The target was the polyketide cyclase / dehydrase and lipid transport protein from Cryptosporangium.

Target sequence: MPVLCATTLIHAPADVVFDLARDVREHTASLVHTAERVVPPGRVSGLLEEGDLVCFRARHFGLPLALDARVLRVDAPRSFTDEQVRGPFRSLRHDHVFVATGAGTLMTDRIVWESPLGVVGRLADEVAVRRQLLSILTARNTHLKRRAEVRASAP

Starting minibinder: MVILRARVDRDENGRLDVMFMVIGDDFPDILDDLDEEDFEVVVEELAAGLDPDDRRQVMEAAEEFLEEVRRRRRRAAA

None of these binders was made or tested, so every structure and binding effect here is a prediction.

## Step 1: Positions 18, 22 and 23

We began with three binder mutations: V to L at position 18, V to F at 22 and I to E at 23. Predicted affinity increased over the starting design.

The start had no reliable placement on the target. Now the binder's second strand paired with a target strand, L18 making a backbone hydrogen bond to the target's L9, and F22 to its C5. F22 also rested against C5, and E23 against target L4. No single mutation could take the credit, and all three went forward in the reference, our best design so far.

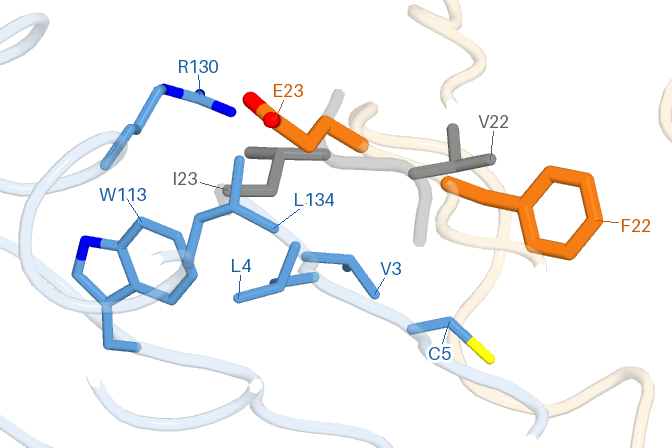
I to E at 23 and V to F at 22, old side chains gray and new ones orange, with target residues including L4, C5 and R130 in blue. Dashes in these pictures mark polar contacts in a single prediction; the text follows the consensus of the predictions, so the two can differ.

## Step 2: Positions 15 and 43

R to T at position 15, with V to I at 43, probably impaired binding severely. In the reference, R15 on the second strand lay against target H11, and V43 in the first helix against target L106. The variant had no dependable pose. Shortening one side chain or enlarging the other may have spoiled the fit, and both mutations were dropped.

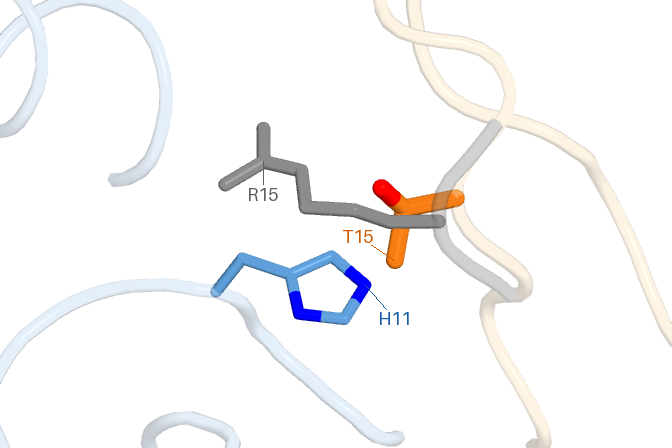
R to T at 15 near target H11, with the variant overlaid on the reference pose.

## Step 3: Position 24

For the variant with G to E at position 24, the modelled strength of binding grew. This loop glycine had made a backbone hydrogen bond to target V3, whereas the glutamate only grazed V3 and C5. But the binder shifted: its L4 met target L134, its M21 met L137, and its E23 moved from target L4 to R130. Binder D17 also eased away from the target's K145 and like-charged E149. The benefit seemed to lie in this reseating, and the variant became the reference.

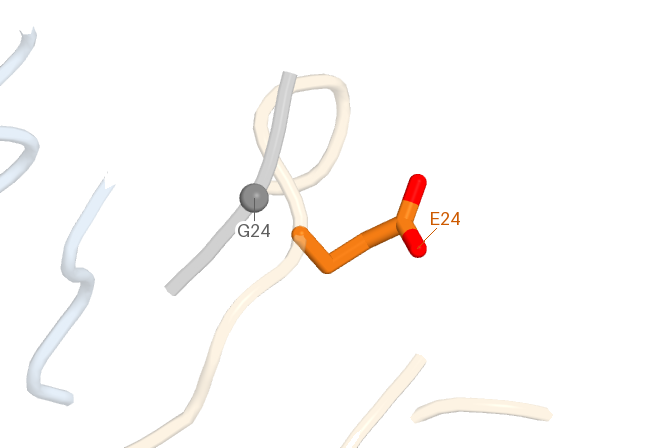
G to E at 24, with the previous binder overlaid on the new pose.

## Step 4: Positions 60 and 65

Following E to R at position 60 and F to M at 65, computed affinity increased greatly. Both sat in the second helix. F65 had just brushed target L106, and neither new residue kept a steady contact with the target.

Elsewhere, binder F20 gained target T7, binder L31 traded T108 for V97, and binder E36 left A100, while binder D11 approached the like-charged E149. The effect was presumably indirect, perhaps through the binder's own packing. Both mutations were carried forward.

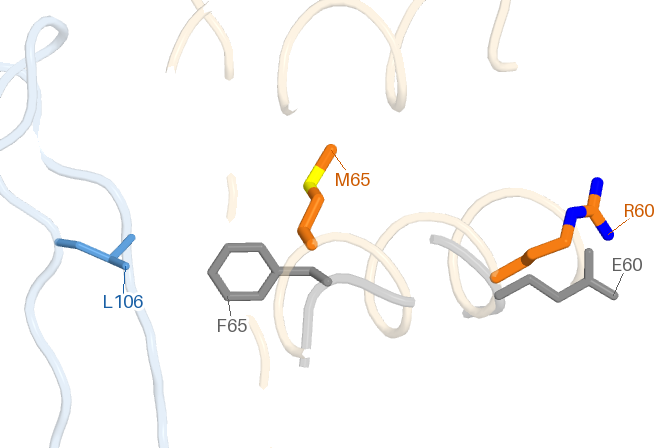
F to M at 65 and E to R at 60, with target L106.

## Step 5: Positions 3 and 19

I to R at position 3, with M to L at 19, was predicted to impair binding badly. M19, on the second strand, had lain against the target helix at N141 and T142, while I3, on the first, had no lasting target contact. No convincing complex remained, so the pair was rejected. A charge replacing isoleucine might have disturbed the binder's fold, though this step could not separate the mutations.

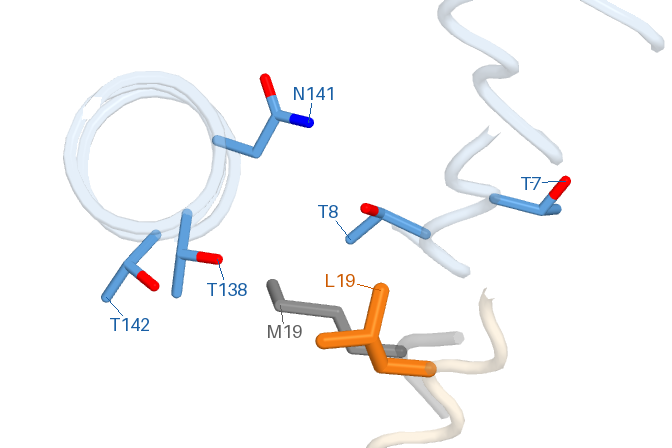
M to L at 19, with target residues including T8, N141 and T142.

## Step 6: Position 57

With Q to V at position 57, the expected strength of binding shrank sharply, and the reference stood. Q57, in the second helix, had not engaged the target, yet the variant could not be placed reliably. The contacts did not explain this, although valine's poor fit to helices was one possibility.

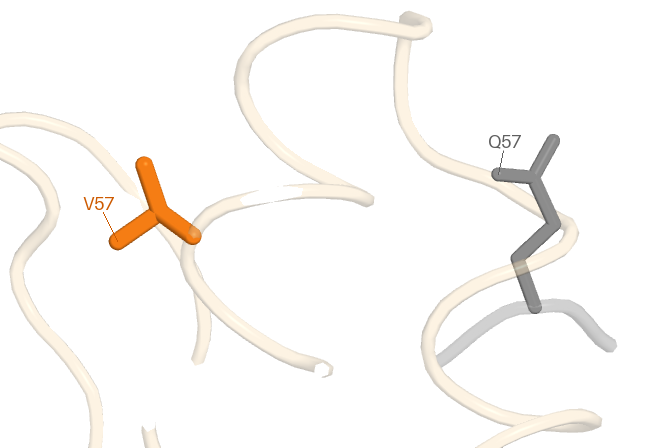
Q to V at 57, with the variant overlaid on the reference pose.

## Step 7: Positions 19, 21 and 41

After M to L at positions 19 and 21, plus V to A at 41, predicted affinity decreased. Binder residue 19 left the target's N141 and T142 for T8. Residue 21 kept the target's A6 and L134 but lost L137 and T138, and binder L31 lost V97. Position 41, in the first helix, stayed out of the interface. Methionine's long, flexible chain seemed to reach the target helix better than branched leucine, and the reference was retained.

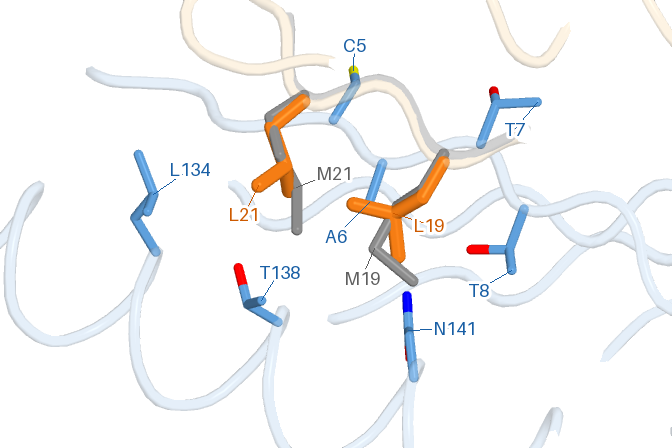
M to L at 19 and 21, with target residues including A6, T8, L134, T138 and N141.

## Step 8: Position 64

E to R at position 64 probably made no real difference to binding. Neither side chain at this second-helix site held on to the target. Binder E40 lost contacts with the target loop at G102 and A103, apparently at little cost. The mutation was not kept.

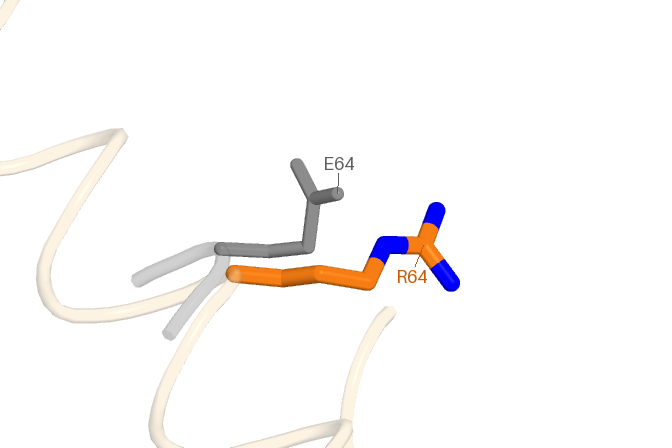
E to R at binder position 64.

## Step 9: Position 17

For D to L at position 17, the computed strength of binding shrank drastically. D17, on the second strand, had only skimmed target K145, yet with leucine no trustworthy pose emerged. Even a loose attraction between opposite charges may have mattered, or leucine may have been too greasy for that spot. The aspartate stayed.

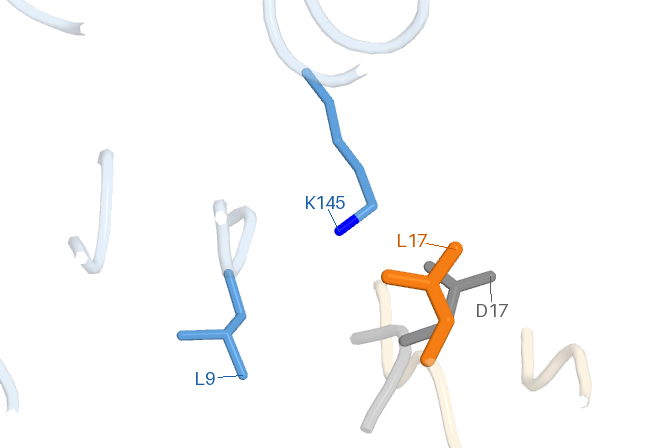
D to L at 17, overlaid on the reference pose, with target L9 and K145.

## Step 10: Positions 27 and 64

Following F to G at position 27 and E to R at 64, modelled affinity fell far below the reference. The ring of binder F27 had rested on target T108, and glycine offered no replacement. The binder shifted, and its L4 lost target L134. Because the mutation at 64 had been about neutral alone, the missing ring or a floppier loop at 27 was the likelier cause. Neither mutation went forward.

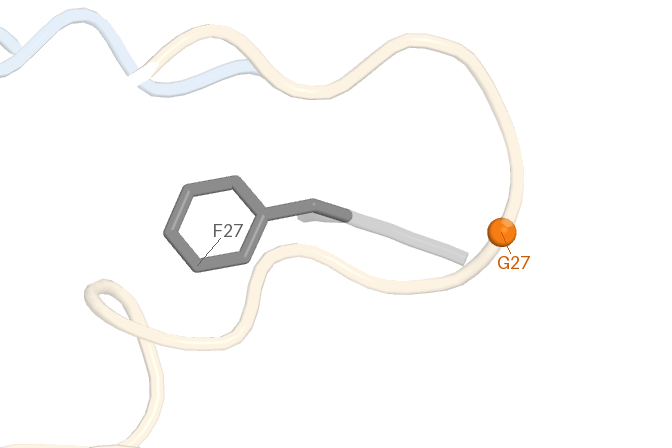
F to G at 27, with the reference binder overlaid on the new pose.

## Step 11: Position 23

E to D at position 23 probably weakened binding a great deal. Binder E23 had formed a salt bridge with target R130. Aspartate, with the same charge but one carbon fewer, scarcely reached R130 or V3, suggesting that length mattered.

Binder D25 and D32 gained salt bridges to target R110 and R78, and binder L31 moved from V97 to T108, but packing on the target's T7 and V99 disappeared. The reference kept its glutamate.

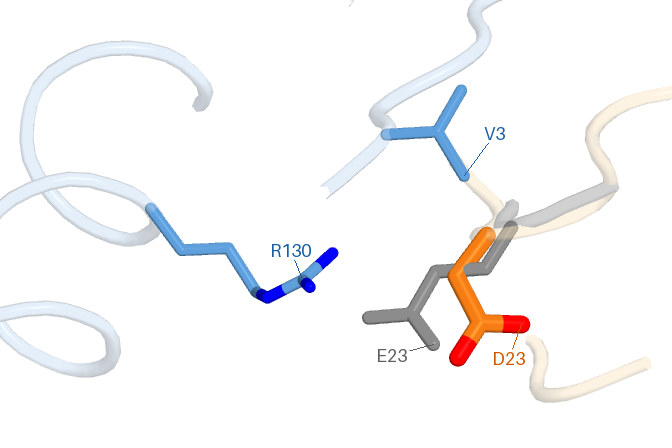
E to D at 23, with target V3 and R130.

## Step 12: Positions 3, 57 and 64

With I to R at position 3, Q to V at 57 and E to R at 64, the predicted strength of binding shrank steeply. None of the original residues had steadily touched the target, so contacts could not explain why the binder no longer settled into place. The valine had done as much alone and may have sufficed here. All three were discarded.

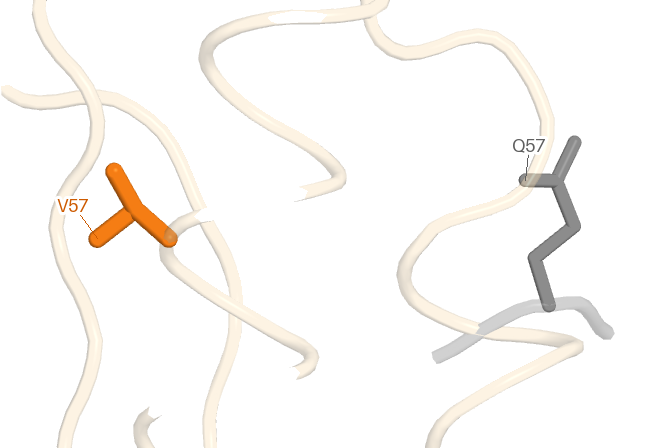
Q to V at 57, with this variant superimposed on the reference pose.

## Step 13: Positions 20, 22 and 48

After F to I at position 20, F to V at 22 and A to P at 48, expected affinity decreased greatly. Binder F20 and F22 had supplied backbone hydrogen bonds to target T7 and C5, along with packing from C5 to T7. A48 sat in a loop without target contact. The variant lacked a credible pose and was set aside. Losing the rings was a plausible cause, though the rigid proline could have contributed.

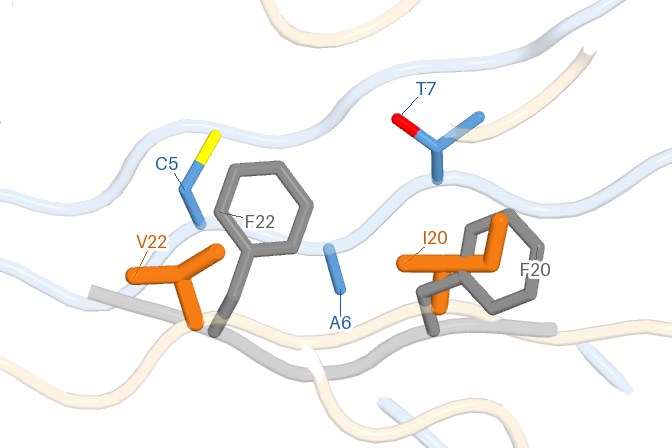
F to I at 20 and F to V at 22, with target C5, A6 and T7.

## Step 14: Position 18

L to F at position 18 was predicted to impair binding heavily. The new residue kept the backbone hydrogen bond and packing with target L9, and even added L106. However, the binder's L31 and L34 came off the target's V97 and V99. The larger ring may have pried that loop away, and parting binder D11 from target E149 did not compensate. Leucine remained.

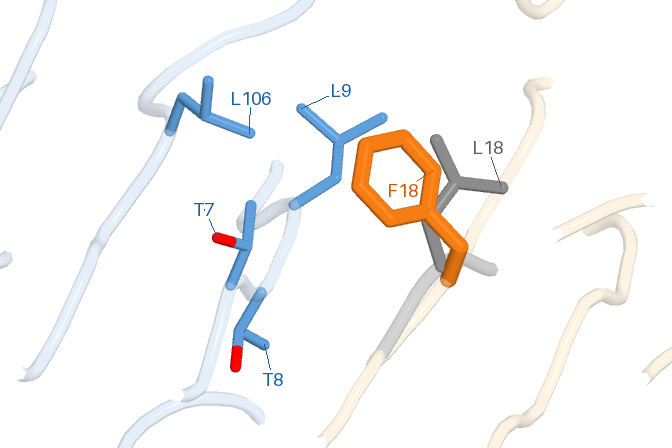
L to F at 18, with target T7, T8, L9 and L106.

## Step 15: Positions 21, 27 and 64

For M to L at position 21, F to G at 27 and E to R at 64, the modelled strength of binding shrank markedly, to far below the reference, which stood. Binder L21 again missed target L137 and T138, while G27 gave up T108 and merely brushed R110. Binder E24 gained target C5 and a salt bridge to R110, but F20, F22 and L31 each lost packing. Once more, a new salt bridge seemed a poor exchange.

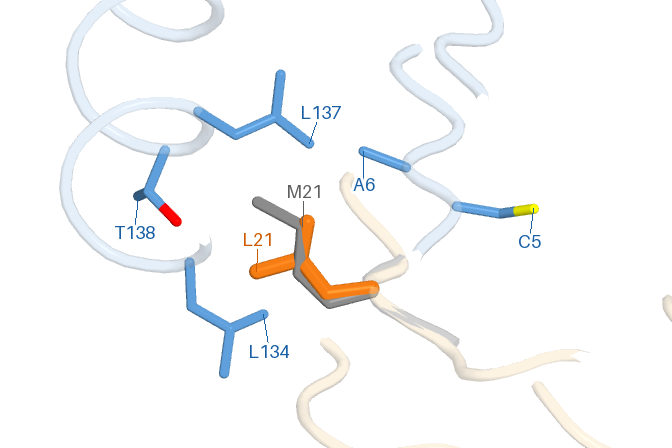
M to L at 21, with target C5, A6, L134, L137 and T138.

## Step 16: Position 22

Following F to N at position 22, computed affinity decreased sharply. Binder F22 had paired with target C5 and covered C5 and A6. Asparagine could in principle make the same backbone bond, yet no reliable complex formed. That suggested the pairing needed support from a large nonpolar side chain, and phenylalanine stayed.

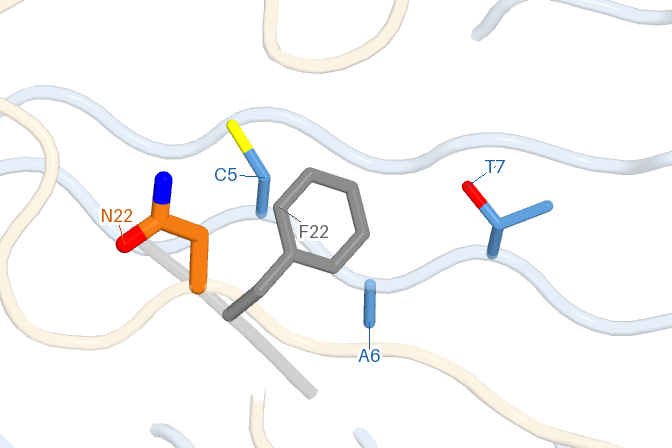
F to N at 22, with target C5, A6 and T7.

## Step 17: Positions 28, 57 and 71

P to D at position 28, Q to V at 57 and R to E at 71 probably impaired binding severely. Loop position 28 and helix position 71 had no stable target contact before or after. V57 now touched target L9, but with the binder in a different pose. The new greasy patch may have favored a poorer arrangement, though the three effects were inseparable. None was kept.

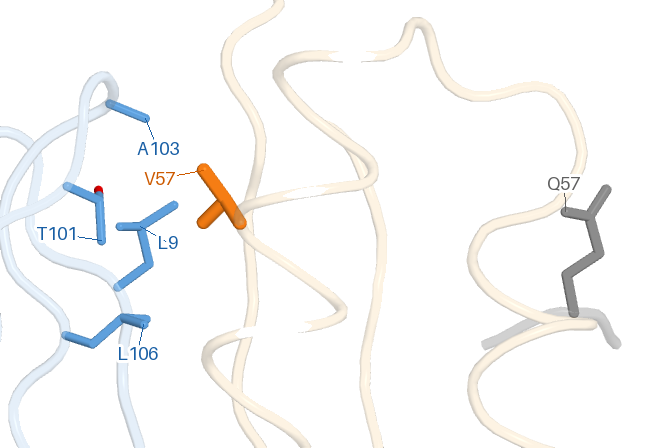
Q to V at 57, with the reference binder overlaid on the new pose, and target L9, T101, A103 and L106.

## What this target wanted

The best design was the one from step 4, carrying L18, F22, E23, E24, R60 and M65.

Final sequence: MVILRARVDRDENGRLDLMFMFEEDDFPDILDDLDEEDFEVVVEELAAGLDPDDRRQVMRAAEEMLEEVRRRRRRAAA

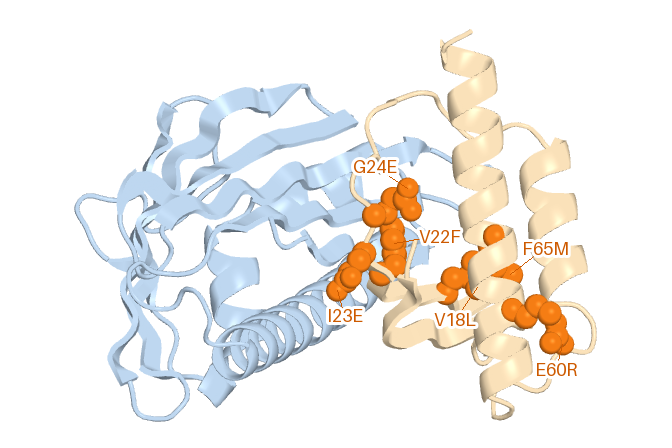
The whole final complex, target pale blue and binder pale orange, with side chains changed from the start as orange spheres.

The predictions favored a binder strand paired along the target's C5, T7 and L9, with leucine at 18 and phenylalanine at 22, and probably at 20. Between these, methionines at 19 and 21 reached the target helix, and glutamate at 23 was long enough to bridge to target R130. Aspartate suited position 17, near target K145. Alongside, the binder's nonpolar loop residues F27, L31 and L34 covered the target's T108, V97 and V99. E24, and R60 with M65, appeared to help indirectly.

The predictions argued against a bulkier residue at 18, a shorter acid at 23, a small polar residue at 22, leucine at 17, glycine at 27 and valine at 57. Above all, they favored keeping the strand and the loop seated together over adding a contact at the expense of either.